Binder design against a MobC family protein

The target is a MobC family plasmid mobilization relaxosome protein from Acetobacteraceae, possibly a single domain of it.

Target sequence: MSDWKQIKVRMPEDYFIKAKLYAKDKKVFLSELCRLSLYDYMHNGEHIGPQLNAIRRELSAIGNNINQIARHLNSGQDAELTDDIKDKLEDMRIDLKRVLKKTWH

Starting minibinder sequence: SKKKKKKRKKIALYILDMLDEMIEDLEDESDDPNELSKELKKEIIKQYKEYRKSVKKEPGVSAIIKVLKLFYFLLKLIVFFLFFLISSSKN

A model of the two together, with the target as the first chain:
């Protein structure tokens, strides 16, 4: 974070508007879109941007499962290992395995 | 109570089995593509083993809470790793 550098990029207005709308549709900041696109180009066109979006979705799914289990735990000091909690834990394990596999490759 | 203690032990055993499976998942994978990914993998396995030990040592704390903390920590670690890859250029 403290070692981040800044560049300025000029582009035609119509292209800037298109890029901004595209970033909004993909729910990323325009700067993040530029950074990911540059990274992809530097790595021989490997499409890391779509992979990072897939990883983000998987991380969000894991976070949602954490929140759901935490809601159940608020009802008492000791949680019950219900089938729903077991299912959520198993989903989290599978999702984590998938994310890590995507991270190596 | 006796019923609550039995439930906590049952939960702890389930979580320990799950952590063992998670360790096996990473140890069974083929070669990693680069040195940085190898270091992340080693750190994650280390965290699995440390939380496994904590589940065994602290029977008064819910094993489910411990595994949720582990997952939350791993989410942060993975996000940091991805930002590091994106932010780092070879030049």
């Amino acid at each position: 974070m403290s070692d981040w550098k800044q560049i300025k990029v000029r582009m035609p207005e119509d292209y800037f508007i298109k890029a901004k709308l595209y970033a909004k549709d993909k729910k990323v900041f325009l700067s993040e879109l530029c950074r990911l696109s540059l990274y992809d180009y530097m790595h021989n066109g490997e499409h890391i941007g779509p992979q990072l979006n897939a990883i983000r979705r998987e991380l969000s799914a894991i976070g949602n499962n954490i929140n759901q289990i935490a809601r159940h735990l608020n009802s008492g000091q000791d949680a019950e290992l219900t089938d729903d909690i077991k299912d959520k834990l198993e989903d989290m394990r599978i999702d984590l395995k998938r994310v890590l596999k995507k991270t190596w490759h | 109570s006796k019923k609550k203690k039995k439930k906590r032990k049952k939960i702890a055993l389930y979580i320990l089995d799950m952590l063992d499976e998670m360790i096996e998942d990473l140890e069974d994978e083929s070669d990693d593509p680069n040195e940085l990914s190898k270091e992340l993998k080693k750190e994650i396995i280390k965290q699995y083993k440390e939380y496994r030990k904590s589940v065994k040592k602290e029977p008064g704390v819910s094993a489910i809470i411990k595994v949720l903390k582990l997952f939350y920590f791993l989410l942060k670690l993975i996000v940091f790793f991805l930002f590091f890859l994106i932010s780092s250029s070879k030049n």

All structures and binding effects described here come from computation, and none has been measured.

1. K7->N changes a lysine in the binder's first helix that forms a salt bridge with target E80. If this replacement is made, binding is likely to be poorer than for the starting design, which remains the baseline. The variant has no reliable modelled placement on the target. Asparagine is shorter and uncharged, so losing the salt bridge is a plausible cause.

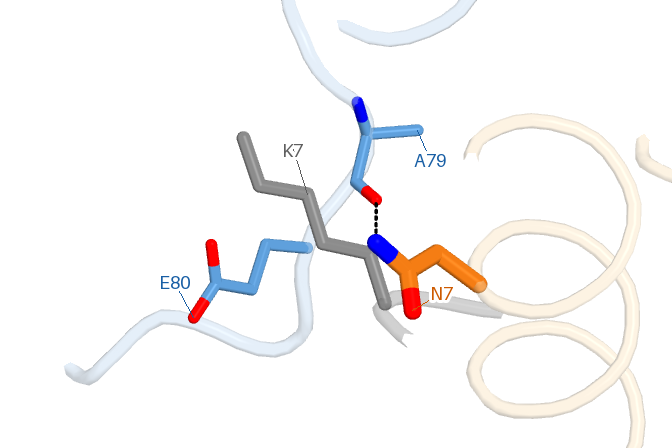
K7->N near target A79 and E80, with the old side chain in gray, the new one in orange and target residues in blue. In every panel, a dashed line is a polar contact in that particular model; a bond that most other predictions lack is treated as absent in the text.

2. I11->P and L74->K are made together. Binder I11, in the first helix, rests against target L81, while binder L74, in the third, grazes target L96. The change is predicted to hurt binding severely and is dropped. No dependable complex emerges. Proline can break a helix, and lysine puts a charge beside a hydrophobic residue, so either could be responsible.

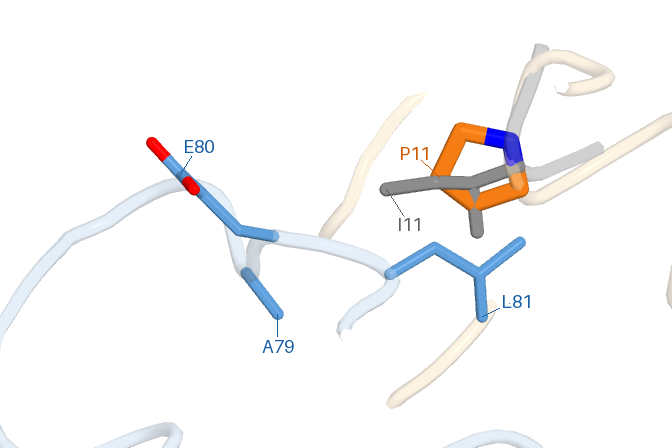
I11->P, overlaid on the earlier design's pose, with target A79, E80 and L81.

3. L75->F enlarges a third-helix residue of the binder that lies against target L59 and I62. The variant's predicted affinity decreases, and the baseline stands. Its position on the target is uncertain. Phenylalanine is still hydrophobic, which suggests that shape matters here: a rigid ring may fit this aliphatic surface less well than leucine.

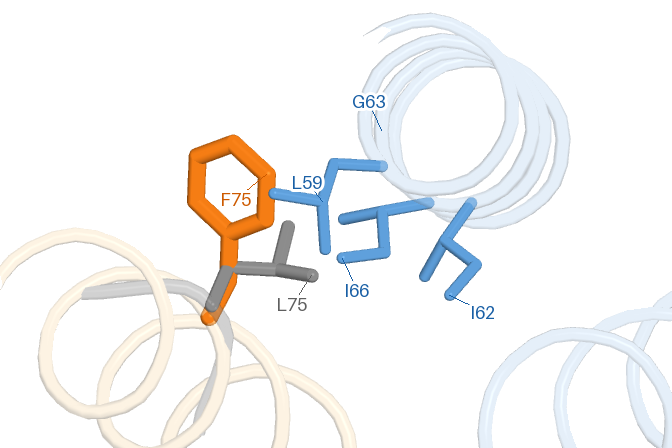
L75->F, overlaid on the earlier design's pose, with target L59, I62, G63 and I66.

4. I11->K and L68->F alter the binder's contact with target L81 and its contact with target I66 and I69, respectively. Predicted affinity after the pair: greatly reduced, so neither is kept. The binding arrangement is unresolved. A charge next to a leucine could be costly, as could a bulky ring against the isoleucines, and this variant cannot separate the two.

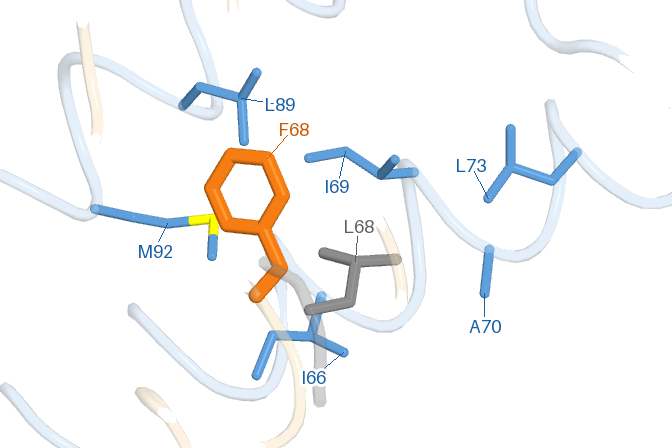
L68->F, overlaid on the earlier design's pose, with nearby target residues including I66, I69 and A70.

5. F71->Y adds a hydroxyl to a third-helix ring that the binder sets against target I66, M92 and L96. With this replacement, binding is likely to be poorer, and F71 stays. The model gives no trustworthy new contacts. The surrounding patch is nonpolar, so the hydroxyl may be crowded or buried without a hydrogen-bond partner.

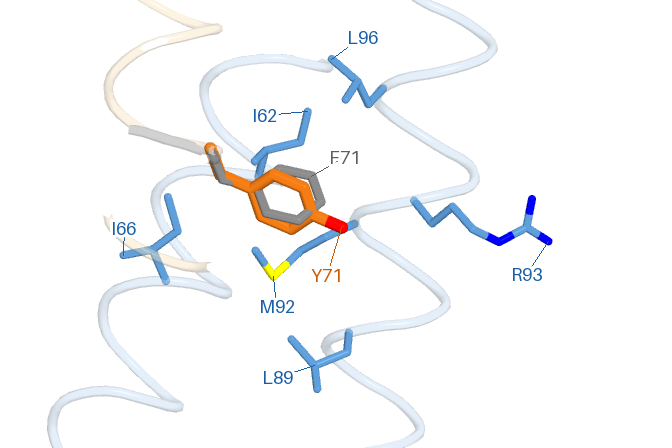
F71->Y, overlaid on the earlier design's pose, with target residues including I66, M92 and L96.

6. I65->V and F71->M both shrink side chains on the binder's third helix. I65 only brushes target L73, whereas F71 spans target I66, M92 and L96. The change is expected to hurt binding badly and is discarded. The complex is poorly defined. Flexible methionine may not reproduce the ring's broad contact, and valine has less reach than isoleucine, but their shares of the loss are unknown.

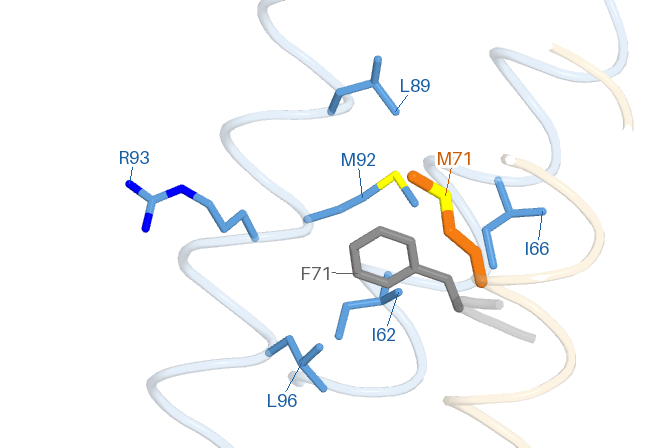
F71->M, overlaid on the earlier design's pose, with target residues including I66, M92 and L96.

7. I64->Q puts a polar amide at a third-helix position where the binder lightly touches target I69, L73, A79 and L81. The variant's computed affinity decreases, leaving the baseline as it is. It does not settle into a credible pose. Although the original contacts are light, all are with nonpolar residues, so this spot probably favors a hydrophobic side chain.

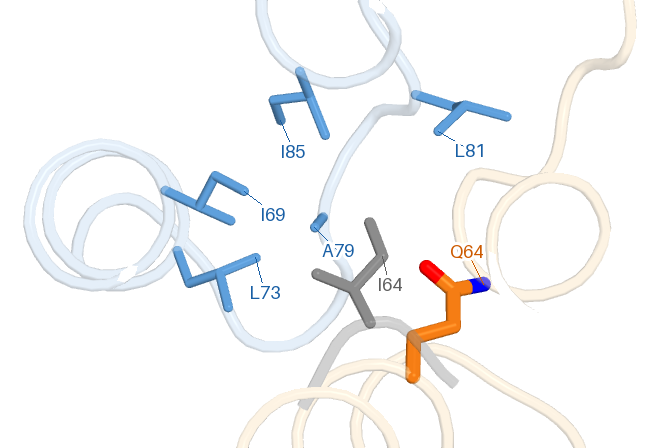
I64->Q, overlaid on the earlier design's pose, with target I69, L73, A79, L81 and I85.

8. I11->L swaps the binder isoleucine lying against target L81 for its isomer. Predicted affinity after this replacement: reduced, and it is not adopted. The model is unsure where the variant sits. Size and hydrophobicity are essentially the same, so isoleucine's branching may suit this pose better, though no new contacts are available to confirm it.

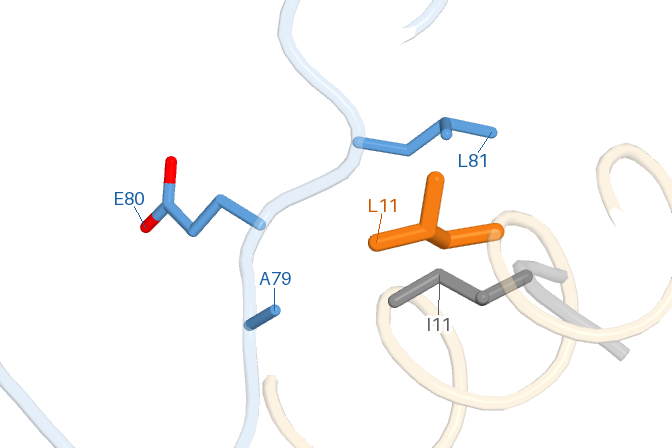
I11->L, overlaid on the earlier design's pose, with target A79, E80 and L81.

9. I11->L is now paired with L75->V, changing the binder residues that meet target L81 and target L59 and I62. If both are made, binding is likely to be poorer, so the baseline holds. Again the placement is doubtful. Valine is shorter than leucine and less suited to a helix, but I11->L already carries a predicted cost, so no loss can be assigned to valine itself.

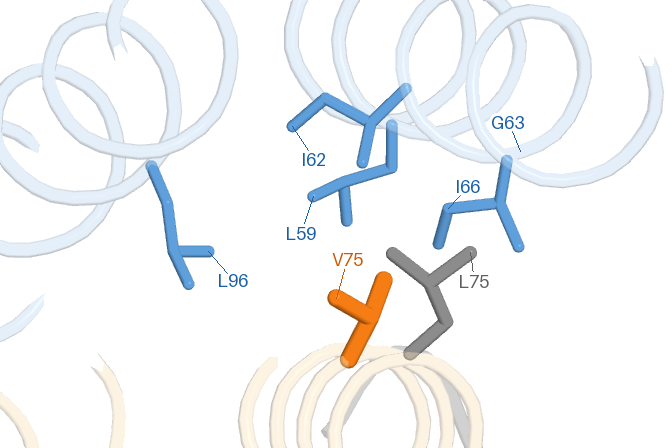
L75->V with target L59, I62, G63, I66 and L96.

10. F71->E places an acid where the binder's ring meets target I66, M92 and L96. The change is predicted to hurt binding sharply and is rejected. No convincing bound arrangement is found. Glutamate probably pays twice, by giving up the ring's surface and by bringing a charge into a hydrophobic patch. This fits the smaller loss with tyrosine, which keeps the ring and is uncharged.

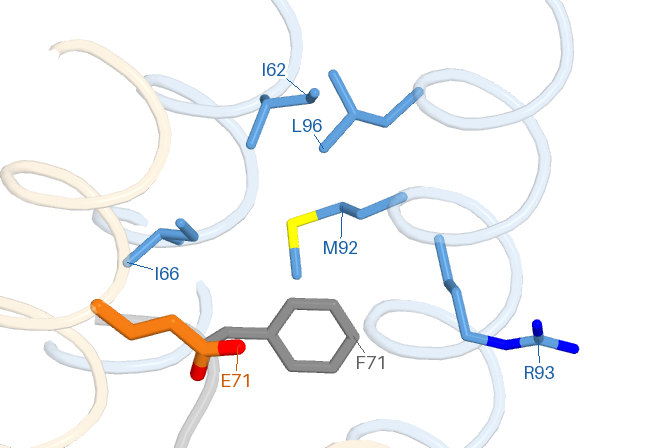
F71->E with target I62, I66, M92, R93 and L96.

11. E29->L changes a binder loop residue in marginal contact with target K101 and W104. The variant's predicted affinity is roughly maintained, and the baseline keeps E29. The leucine nestles against target L100 and W104, a chemically reasonable match, but the binder adopts a different pose. The new contacts therefore cannot be read as a simple addition to the old interface.

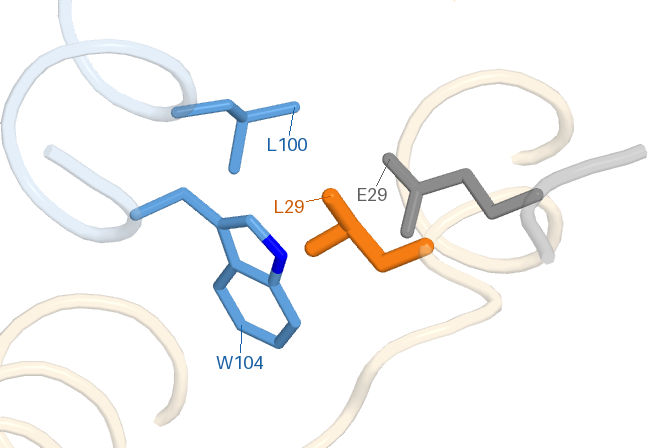
E29->L with target L100 and W104, the old binder overlaid on the new pose.

12. V79->S puts a small polar residue in the binder's third helix, where valine just reaches target L59. Predicted affinity after V79->S: improved, and this variant becomes the baseline. Serine makes the same faint contact with target L59, so the contacts do not explain the gain.

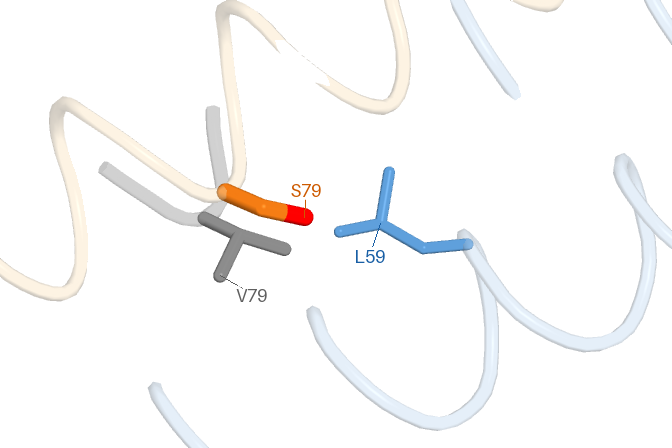
V79->S beside target L59.

13. I65->W introduces a large aromatic side chain where the binder's third helix only skims target L73. If it is made, binding is likely to be much better, and it joins V79->S in the baseline. Tryptophan lies across target A70, L73 and N74, and farther along the helix binder I86 gains contact with target Y39. The broad indole probably covers surface that isoleucine cannot reach, which may help seat the whole helix.

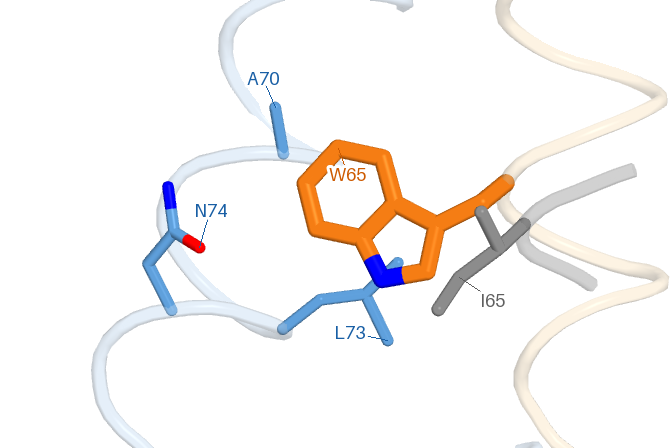
I65->W with target A70, L73 and N74.

14. I11->L and L26->F are both in the binder's first helix. In the current baseline I11 only grazes target L81, and L26 rests on target L100. The change is predicted to hurt binding heavily, and neither replacement is retained. The pose becomes unreliable. The ring may crowd target L100, but I11->L is unfavorable alone in the starting design, so the loss cannot be pinned on L26->F.

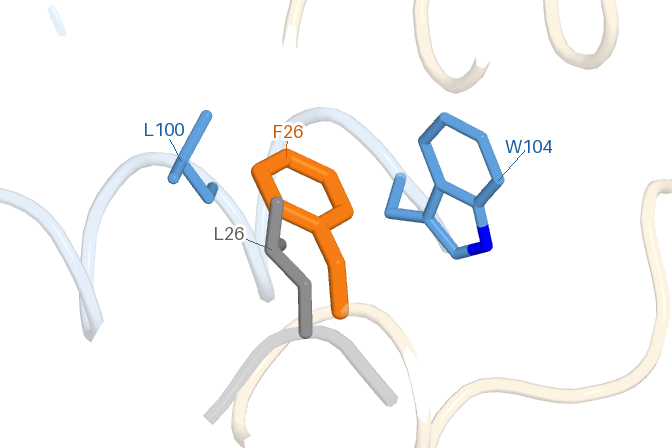
L26->F with target L100 and W104.

15. I11->L is combined with Y72->E, in the binder's third helix. The original residues make only light contact, with target L81 and I66 respectively. The variant's computed affinity is about the same, and the baseline is kept. The binder takes a different pose, with its L11 brushing target H72 and L73 and its E72 forming a salt bridge with target K88. That charge pair may offset a cost from leucine, but the result does not show that L11 suits the earlier pose.

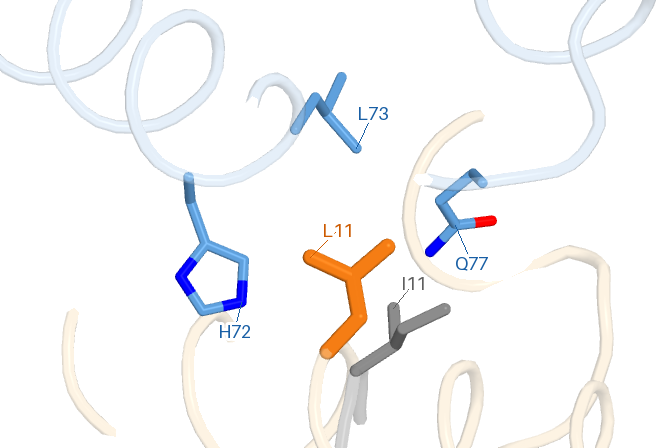
I11->L with target H72, L73 and Q77, the old binder overlaid on the new pose.

16. I64->L and S87->F alter opposite ends of the binder's third helix. I64 now sits against target L73 and L81, while S87 has no consistent partner. Predicted affinity after the pair: improved, and both enter the baseline. Binder L64 keeps the contact with target L73, and binder F87 settles against target R35 and L36. Binder K4 and K7 gain contact with target A79, and binder R8 forms a salt bridge with target D78. Meanwhile binder E29 loses target W104, and binder F71 loses target R93. A ring against arginine and leucine is a plausible source of the gain, but so is the adjustment around the first helix, and neither replacement is tested alone.

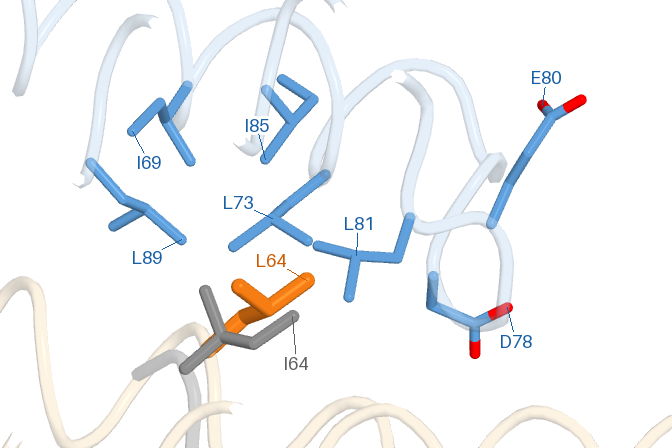
I64->L with surrounding target residues including I69, L73 and L81.

17. K90->T changes a residue near the binder's C-terminus that has no stable contact with the target. With this replacement, binding is likely to be comparable, so it is not carried forward. Threonine does meet target Y39. A small contact at the end of a helix may be too slight or too mobile to matter.

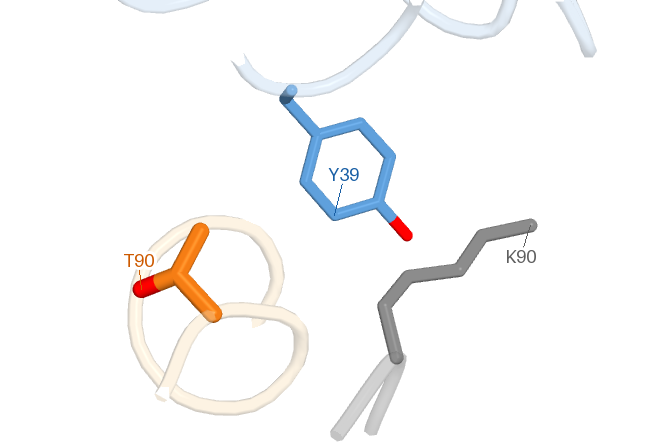
K90->T with target Y39, the old binder overlaid on the new pose.

18. M18->I and L75->A affect the binder's first and third helices. M18 lies against target L89 and R93, and L75 against target L59 and I62. The change is expected to hurt binding greatly, and the baseline is unchanged. Binder I18 only skims target E90 and R93, and binder A75 scarcely reaches target L59. Binder K4 and R8 lose target A79, and the salt bridge to target D78 goes too. New contacts from binder L64, F71 and L74, to target L89, R93 and L96 respectively, do not compensate. Both shorter side chains probably leave hydrophobic surface poorly covered.

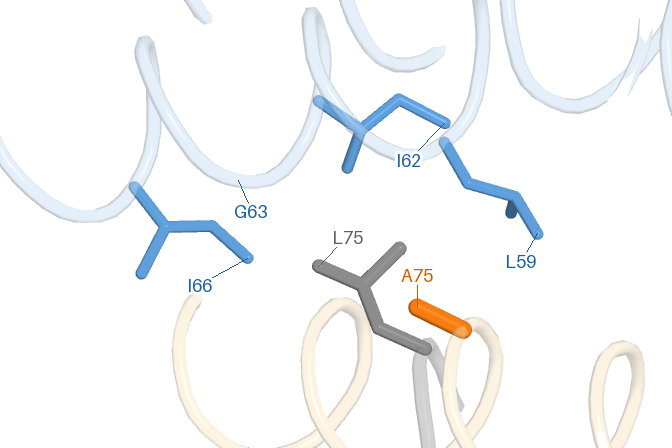
L75->A with target L59, I62, G63 and I66.

19. M22->I is paired with L75->A. Binder M22, in the first helix, rests along target R93, and binder L75 meets target L59 and I62. The variant's predicted affinity decreases steeply, and it is set aside. No well-defined complex results. L75->A is shared with the previous variant, making a gap at that position a reasonable suspect, although the loss of methionine's reach may also contribute.

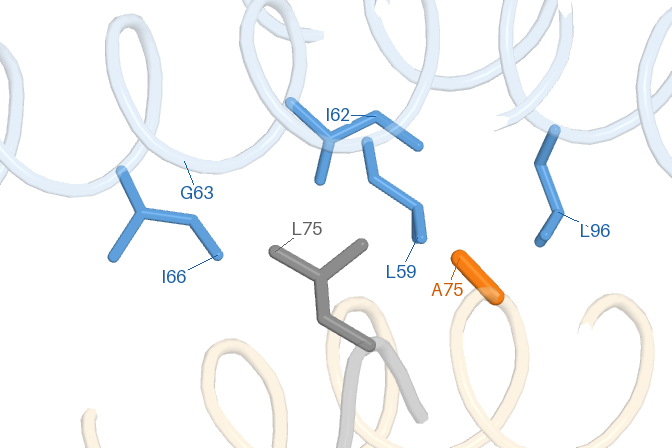
L75->A with target L59, I62, G63, I66 and L96.

The best design is variant 16, which carries I64->L, I65->W, V79->S and S87->F. It is predicted to bind far better than the starting design, and its interface is modelled with confidence.

Final sequence: SKKKKKKRKKIALYILDMLDEMIEDLEDESDDPNELSKELKKEIIKQYKEYRKSVKKEPGVSALWKVLKLFYFLLKLISFFLFFLIFSSKN

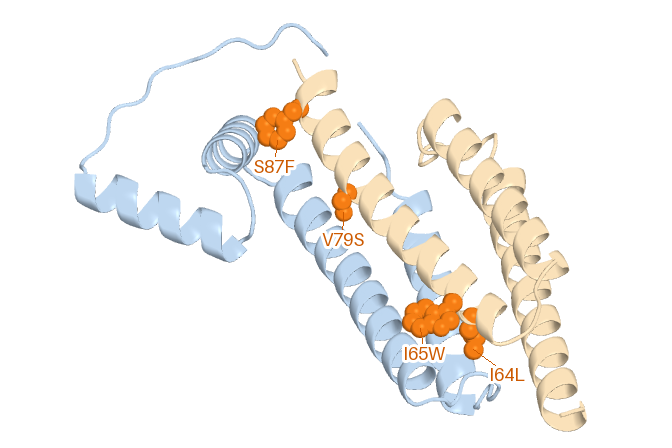
The final complex, with the target in pale blue, the binder in pale orange and the side chains that differ from the start as orange spheres.

The predictions favor a long hydrophobic face on the binder's third helix. At its center, binder F71 covers target I66, M92 and L96, and binder L75 meets target L59 and I62. Phenylalanine is preferred over tyrosine or glutamate at 71, and leucine over phenylalanine at 75. Variants with methionine at 71, or valine or alanine at 75, also fare worse, though always alongside another replacement. Binder L68, I78 and L82 extend this face over target I69, V99, L100, L52 and I55.

The predicted gains lie around that core. The clearest is a large aromatic at binder 65, covering target A70, L73 and N74. A hydrophobic residue is favored at binder 64, and leucine there helps as a pair with a phenylalanine at 87 that reaches target R35 and L36. Serine is favored over valine at binder 79, for reasons the contacts leave open.

On the first helix, the predictions support keeping binder K7 and I11 near the target loop from D78 to L81, where binder R8 also pairs with D78. The methionines at binder 18 and 22 are safest kept, although neither is changed alone. Binder E21 pairs with target R93, and binder D25 with target R93 and K97, but these acids are untested. Overall, the predictions argue against putting polar groups into the hydrophobic contacts, resizing the central side chains, or assuming that an extra peripheral contact, as at binder 29 or 90, brings tighter binding.